User: The target is an F5/8 type C domain-containing protein from Actinomycetes.

Target sequence: MALGRPTTASTYQSDGYGGCPCTPALATDGRNDTRWASTWADPQWLQVDLGSVRQLGHAQLVWESAYGKAYTIKVSDDGQNWRTAYATSSGDGGVDDFDLSASGRYVRLELTRRGTGYGYSLFHFGVHG

Starting minibinder: NRKKRARAAAKYLRFQKQNKKKMNKTYNKFTDLAPKYGIGQGEFHEIMMDALYDAETMDEFIDLFEERLLRAIAAQ

Here is the predicted structure of the unmutated complex.
Amino acid sequence: MALGRPTTASTYQSDGYGGCPCTPALATDGRNDTRWASTWADPQWLQVDLGSVRQLGHAQLVWESAYGKAYTIKVSDDGQNWRTAYATSSGDGGVDDFDLSASGRYVRLELTRRGTGYGYSLFHFGVHG
Amino acid sequence: NRKKRARAAAKYLRFQKQNKKKMNKTYNKFTDLAPKYGIGQGEFHEIMMDALYDAETMDEFIDLFEERLLRAIAAQ
């Protein structure tokens, strides 16, 4: 659902290190060898516009080494009013797969506690029905 | 170069599926230490991807990544 969809974020690394600019679109380009990377601070967010209201049954995060320990998936029909679809304070990096039971057009990953001394770095953000 | 990155990414996913805890243990050793010694996130990432590309097995990856990262830290 998110593949190739407009993706924005709070920040991204623009300075050419490690294959950057590591823009938000690189988290939703369908490649697991490109990455979005934030600056080294909390909080951060990444948001995708699915183009229409969709039923969401699953999400996948493929973390690069700089993962999120605490994060929330929020959904919205209009980009203004948000509902929590998933939350964790025990993220451990690697591949996080989990069920959703929500609908929305906009899907926002809200990242509140880094798992490392770096920022957040994400190879892939997938959303499925 | 793009094929190299794609091969490394495929190994990353395979190793994560094989044993996430062991992979995370490798990262946890260094993810606080490396930035303190001036290893930027981009350099950390490139060392990881190069070690993934070179390794045949997860154990080989772990050994290569730790060796190369420690060498980079020592060079600071």

Reply: All structures and outcomes here come from computed predictions, not from measurements.

User: What happens on changing the binder's leucine 13 to glutamate, glutamine 16 to arginine and methionine 48 to glutamine?

Reply: Predicted affinity decreases sharply, so the starting design stays. Originally, Leu13 rests against the target's Asn32 and Val62, Gln16 against its Gly94 and Met48 against its Glu64. The variant cannot be placed reliably, so its contacts are unknown.

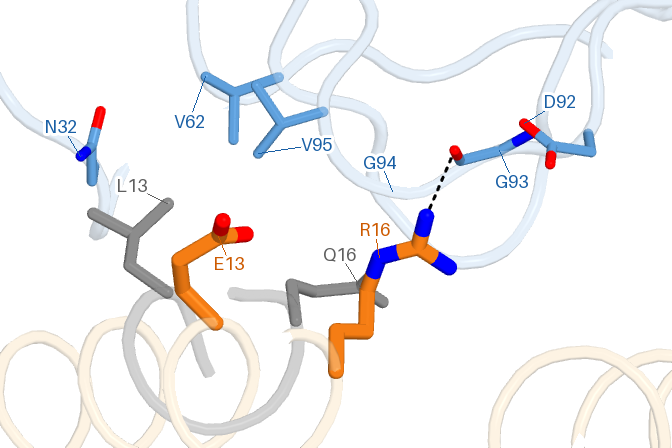
Leucine 13 to glutamate and glutamine 16 to arginine, with old side chains gray, new ones orange, and target Asn32, Val62 and Gly94 blue. The close-ups each come from a single predicted structure, whose polar contacts are dashed; some don't hold up in repeat predictions, and the text doesn't count them.

User: What about alanine 6 to arginine, proline 35 to valine and phenylalanine 44 to histidine?

Reply: This step is favored by the calculation and becomes the best design so far. His44 still lies against target Tyr118 and turns a simple contact with target Ser65 into a hydrogen bond, so a polar ring may suit that hydroxyl. Val35 keeps the target's Gly117 and Tyr118 but leaves its Trp40, while position 6 loses a backbone hydrogen bond to target Asp33. No single replacement can take the credit.

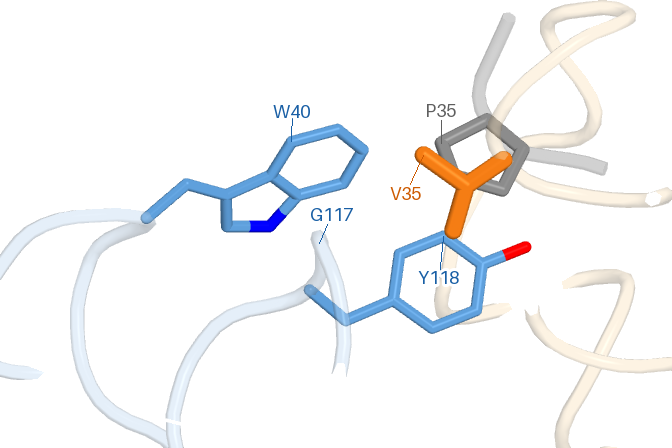
Proline 35 to valine, beside target Trp40, Gly117 and Tyr118.

User: And arginine 6 to asparagine, alanine 9 to aspartate and leucine 13 to threonine?

Reply: They are predicted to be very harmful and are dropped. Asp9 brings a negative charge beside target Asp33, probably causing repulsion. The shorter Thr13 loses target Val62 and only grazes target Asn32. Position 6 makes little contact either way.

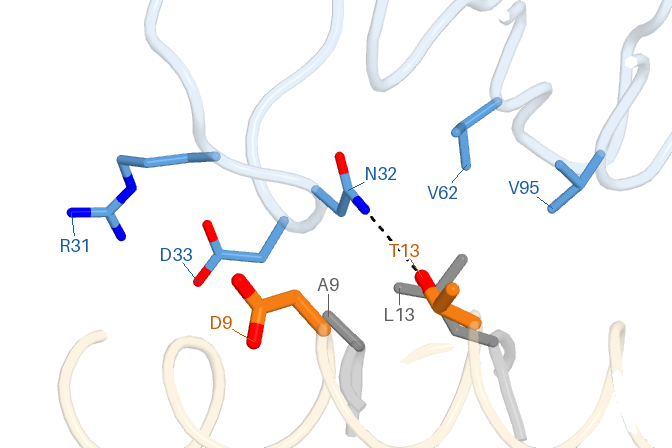
Alanine 9 to aspartate and leucine 13 to threonine, near target Asn32, Asp33 and Val62.

User: How do tyrosine 12 to histidine, glutamate 43 to aspartate and histidine 45 to tyrosine fare?

Reply: Predicted affinity decreases, and none is kept. His12 preserves the hydrogen bond to the backbone of target Trp63 but loses target Val62. Tyr45 still touches target Glu64 without histidine's hydrogen bond to it. Neither residue at 43 has a steady partner.

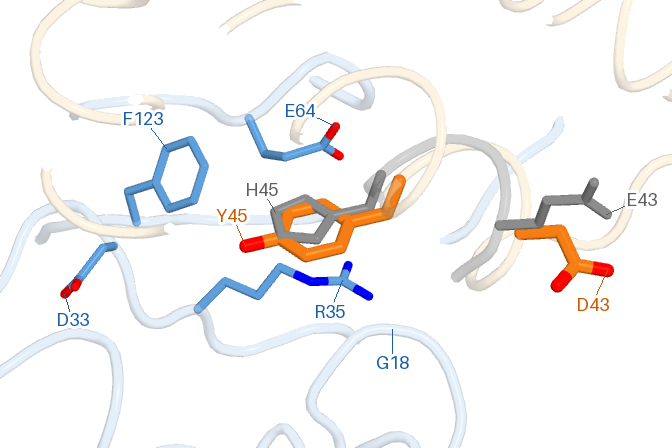
Histidine 45 to tyrosine and glutamate 43 to aspartate, with target Arg35, Glu64 and Phe123.

User: What follows from arginine 5 to tyrosine, asparagine 24 to threonine and glycine 42 to tyrosine?

Reply: The combination is computed to be unfavorable and is set aside. Unlike glycine, Tyr42 hydrogen-bonds to the target's Gln13 and lies against its Tyr17, Gly18 and Cys20. However, Tyr5 nearly loses target Asp33, and Thr24 gives up the backbone of target Gly93. Those losses may outweigh the added surface.

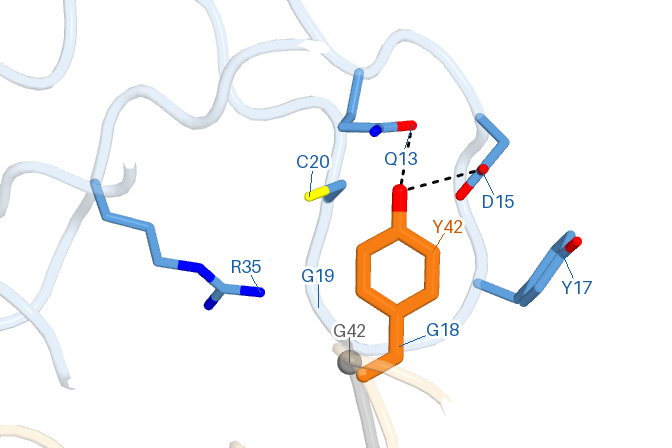
Glycine 42 to tyrosine, by target Gln13, Tyr17, Gly18 and Cys20.

User: What of asparagine 28 to aspartate, valine 35 to proline and histidine 44 to phenylalanine?

Reply: The calculation disfavors them, so the best design so far stands. Asp28 adds a hydrogen bond to target Tyr67, but Pro35 loses target Gly117, and Phe44 cannot hydrogen-bond to target Ser65. Both reversions restore starting residues, which hints that Val35, His44 or both contribute.

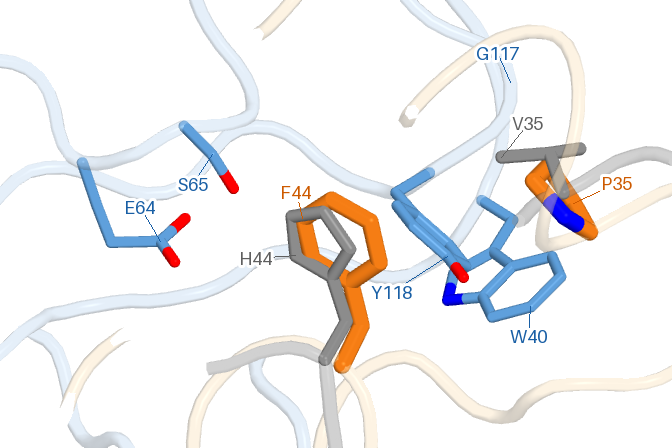
Valine 35 to proline and histidine 44 to phenylalanine, near target Ser65, Gly117 and Tyr118.

User: And arginine 5 to lysine, asparagine 24 to glutamine and alanine 34 to leucine?

Reply: Predicted affinity decreases steeply, and they are discarded. Beforehand, Arg5 touches target Asp33, Asn24 hydrogen-bonds to the target backbone at Asp92 and Gly93, and Ala34 skims target Tyr118. No dependable arrangement emerges for the variant, leaving the cause open.

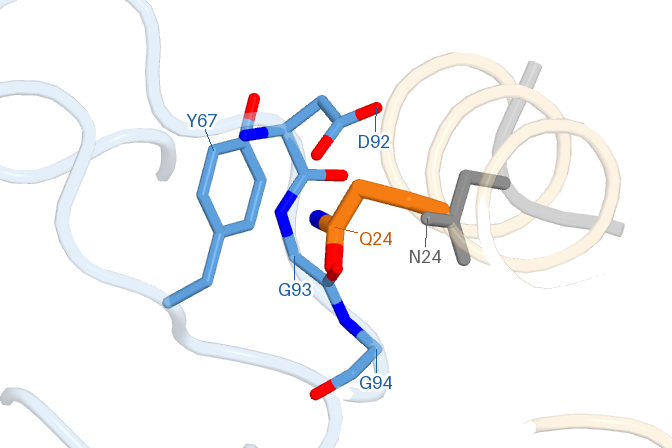
Asparagine 24 to glutamine, overlaid on the earlier pose near target Asp92 and Gly93.

User: How about glutamine 16 to arginine, histidine 45 to serine and methionine 48 to glutamate?

Reply: This step is strongly disfavored by the calculation and is not kept. Gln16 originally meets the target's Gly94 and Val95, while His45 and Met48 both contact its Glu64. Removing histidine's hydrogen bond and adding an acid there could be costly, but the variant's placement is too uncertain to tell.

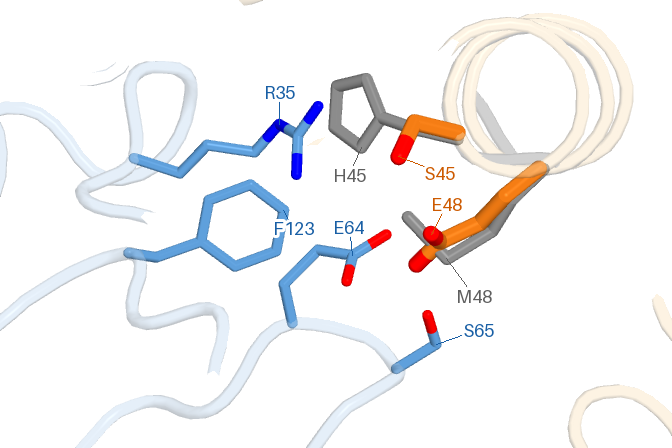
Histidine 45 to serine and methionine 48 to glutamate, overlaid on the earlier pose near target Arg35 and Glu64.

User: What do asparagine 28 to tryptophan, isoleucine 39 to leucine and histidine 44 to methionine do?

Reply: They are predicted to be harmful and are left behind. Trp28 gains a hydrogen bond to target Tyr67, and Leu39 keeps the backbone hydrogen bond to target Tyr118. Met44 loses the bond to target Ser65, and the binder's Gln41 shifts its hydrogen bonding away from target Trp40. Either loss might matter.

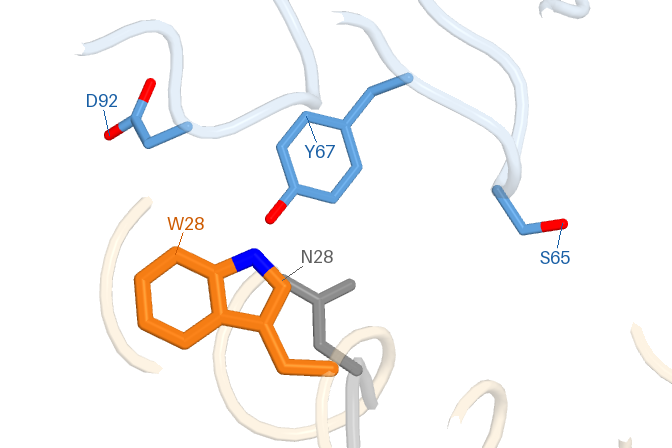
Asparagine 28 to tryptophan, with target Ser65, Tyr67 and Asp92.

User: And alanine 9 to aspartate, asparagine 28 to isoleucine and histidine 44 to tyrosine?

Reply: Predicted affinity decreases, so nothing carries forward. Asp9 again puts like charges together at target Asp33, and the binder's Tyr12 and Leu13 both lose target Val62. Tyr44 touches target Ser65 without the hydrogen bond, while Ile28 maintains contact with target Tyr67.

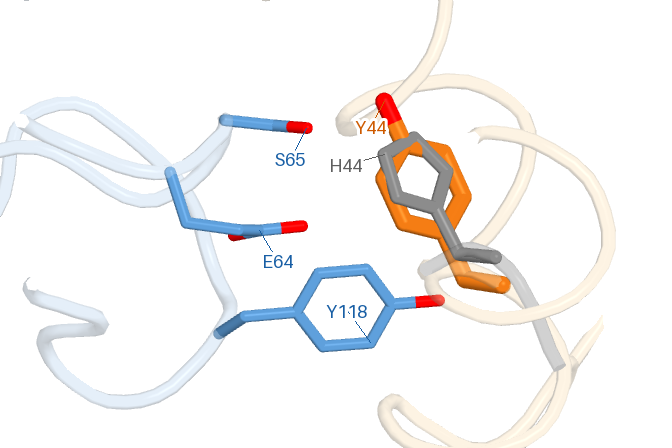
Histidine 44 to tyrosine, beside target Glu64, Ser65 and Tyr118.

User: What comes of arginine 5 to tyrosine, glutamine 41 to isoleucine and methionine 48 to asparagine?

Reply: The set is computed to be highly unfavorable and is rejected. Gln41 normally hydrogen-bonds to the target's Gln13, Trp40 and Gly119 backbone, which isoleucine's side chain cannot do. Contacts from Arg5 to target Asp33 and Met48 to target Glu64 are also at stake, but there is no trustworthy model of the new complex.

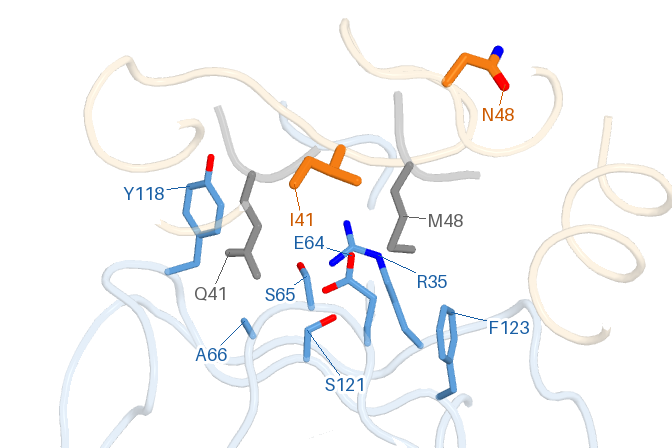
Glutamine 41 to isoleucine and methionine 48 to asparagine, overlaid on the earlier pose near target Glu64 and Tyr118.

User: How about alanine 9 to valine, lysine 20 to leucine and asparagine 28 to aspartate?

Reply: A large decrease in predicted affinity rules them out. Lys20 forms salt bridges with the target's Asp92 and Asp96 and hydrogen bonds to its Gly93 and Val95 backbone. Uncharged Leu20 loses them all. Val9 reaching target Phe123 and Asp28 bonding to target Tyr67 apparently do not compensate.

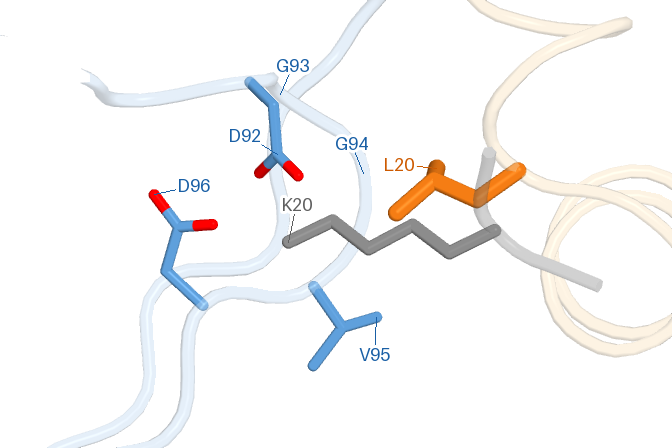
Lysine 20 to leucine, facing target Asp92, Gly93, Val95 and Asp96.

User: What about isoleucine 39 to valine, glutamine 41 to valine and histidine 45 to aspartate?

Reply: The calculation disfavors this step, and it is dropped. Val39 retains the backbone bond to target Tyr118. Val41 still rests on the target's Trp40 and Tyr118 but lacks glutamine's hydrogen bonds. Asp45 gains a salt bridge to target Arg35, yet trades the hydrogen bond to target Glu64 for likely repulsion.

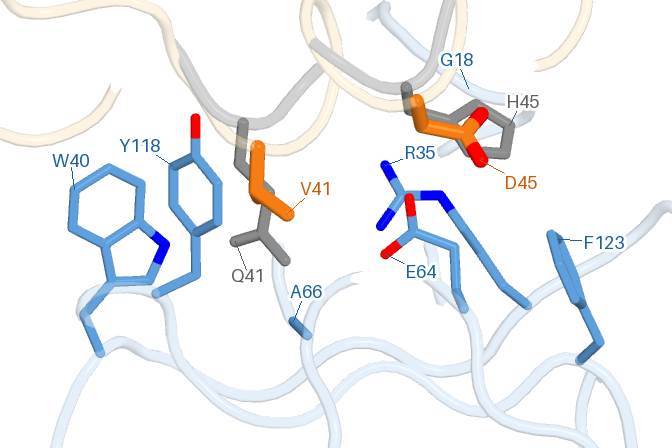
Glutamine 41 to valine and histidine 45 to aspartate, with target Arg35, Trp40, Glu64 and Tyr118.

User: And arginine 6 to lysine, tyrosine 12 to lysine and glutamine 41 to aspartate?

Reply: These replacements are predicted to be very harmful and are not adopted. Lys12 keeps the target's Trp63 backbone and Phe123 but loses its Val62, as does the binder's Leu13. Asp41 pairs with the target's Arg35 while giving up bonds to its Gln13 and Gly119. Position 6 remains marginal.

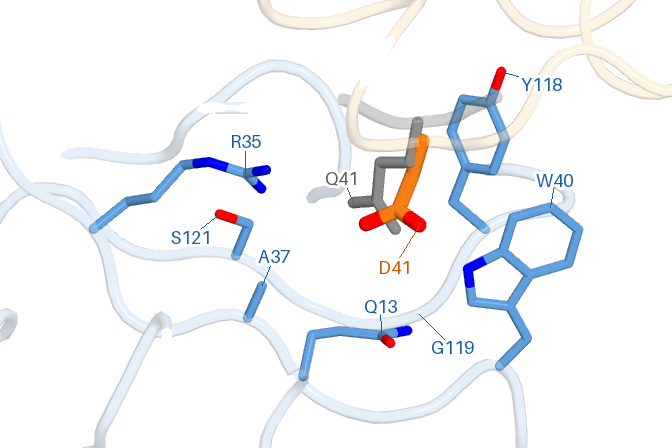
Glutamine 41 to aspartate, among target Gln13, Arg35, Trp40 and Gly119.

User: What happens with lysine 20 to proline, alanine 34 to isoleucine and valine 35 to glutamate?

Reply: Predicted affinity decreases greatly, leaving the best design so far unchanged. Pro20 forfeits lysine's salt bridges and hydrogen bonds, and may also strain its helix. Ile34 makes fuller contact with target Tyr118, but Glu35 loses that ring and hardly reaches target Gly117.

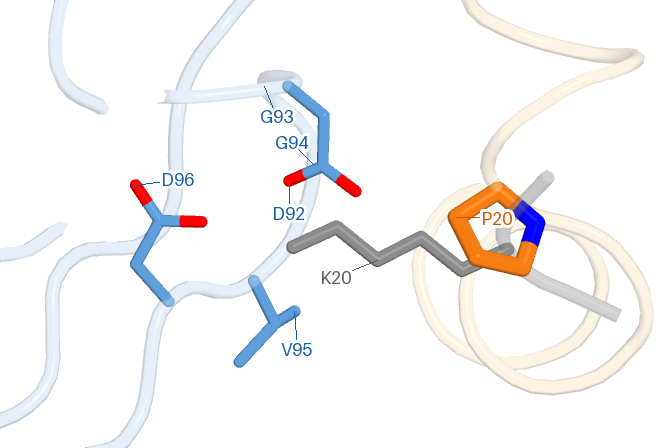
Lysine 20 to proline, near target Asp92 and Asp96.

User: How do tyrosine 37 to lysine, glycine 42 to serine and aspartate 63 to threonine fare?

Reply: Predicted affinity increases, making this the best design so far. Where glycine only brushes the target, Ser42 rests on target Tyr17 and hydrogen-bonds to its backbone. The binder's Glu43 backbone also bonds to that tyrosine, and its His45 to target Arg35. Positions 37 and 63 have no lasting target contact before or after, so serine is a plausible contributor, though it is not isolated.

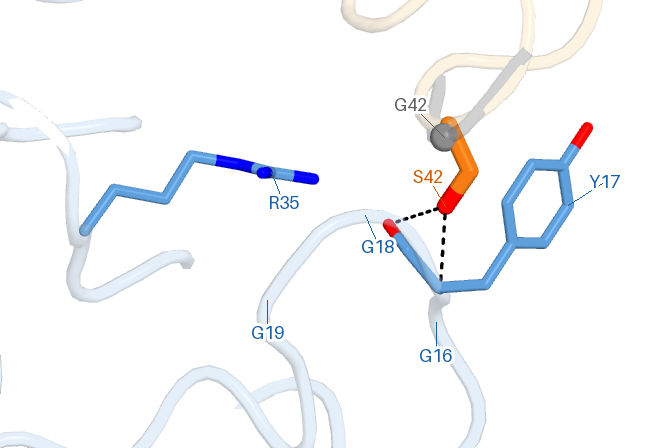
Glycine 42 to serine, beside target Tyr17, Gly18 and Arg35.

User: What of leucine 13 to threonine, asparagine 28 to arginine and glutamate 43 to arginine?

Reply: They are computed to be unfavorable and are discarded. Thr13 again loses target Val62. Arg28 loses the hydrogen bond to the backbone of target Asp92 and scarcely meets target Tyr67, while Arg43 lacks the backbone bond to target Tyr17.

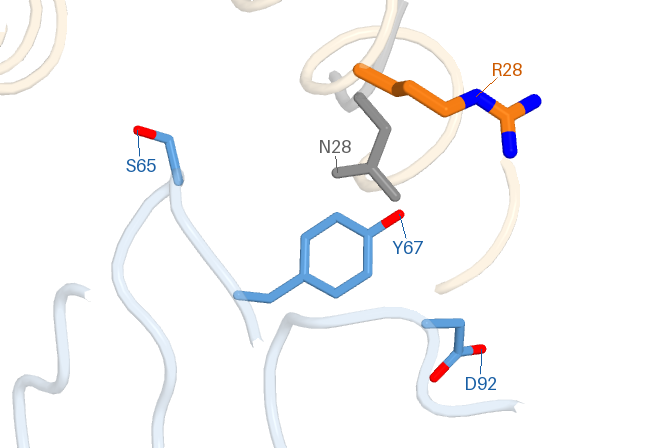
Asparagine 28 to arginine, with target Ser65, Tyr67 and Asp92.

User: And arginine 2 to glutamate, threonine 31 to valine and leucine 64 to isoleucine?

Reply: This step is predicted to be helpful and is kept. Glu2 turns a like-charge encounter with target Arg31 into a salt bridge. Val31 keeps the target's Thr116 and Tyr118 and adds its Ser65, to which the binder's Tyr27 now hydrogen-bonds. Binder position 64 has no steady target partner. Better charge matching and closer packing may both contribute.

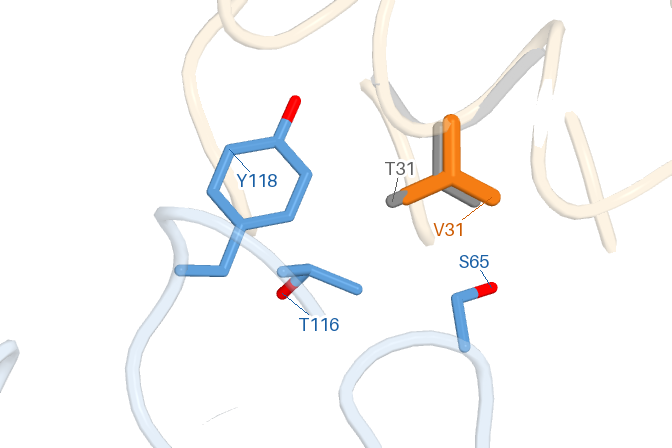
Threonine 31 to valine, against target Ser65, Thr116 and Tyr118.

User: Which design is best overall?

Reply: The one from that step, with predicted affinity far above the start. It carries Glu2, Arg6, Val31, Val35, Lys37, Ser42, His44, Thr63 and Ile64.

Final sequence: NEKKRRRAAAKYLRFQKQNKKKMNKTYNKFVDLAVKKGIGQSEHHEIMMDALYDAETMDEFITIFEERLLRAIAAQ

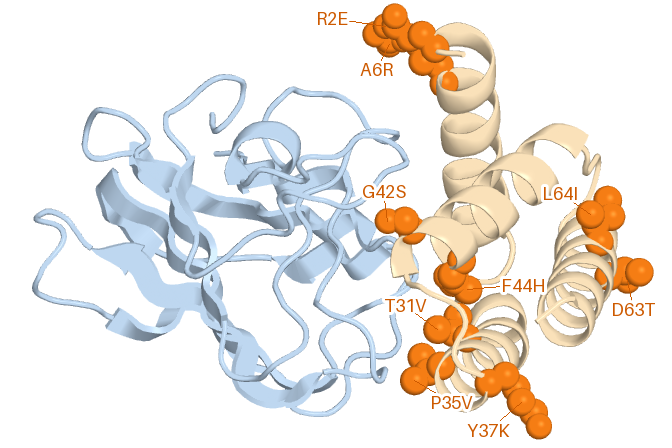
The final complex, with the target pale blue, the binder pale orange and side chains that differ from the start as orange spheres.

User: What does this target want from a binder?

Reply: Because the replacements come in groups, preferences at single positions are inferences. The predictions favor complementary charges: Lys20 facing the target's Asp92 and Asp96, and Glu2 facing its Arg31. On the first helix, they favor small, neutral Ala9 beside target Asp33, with aromatic Tyr12 and hydrophobic Leu13 covering target Val62. Compact, nonpolar Val31 and Val35 suit target Tyr118.

Elsewhere they favor hydrogen-bonding side chains: Asn24 and Asn28 at the target backbone around Asp92, Gln41 among the target's Gln13, Trp40 and Gly119, Ser42 at its Tyr17, and His45 at its Glu64, alongside the binder's Met48. His44 is favored against target Tyr118, although its bond to target Ser65 is absent from the final model.

The predictions disfavor acids beside the target's Asp33 or Glu64, shortening the binder's Leu13, removing its Lys20, and trading established hydrogen bonds for extra bulk or a salt bridge to target Arg35.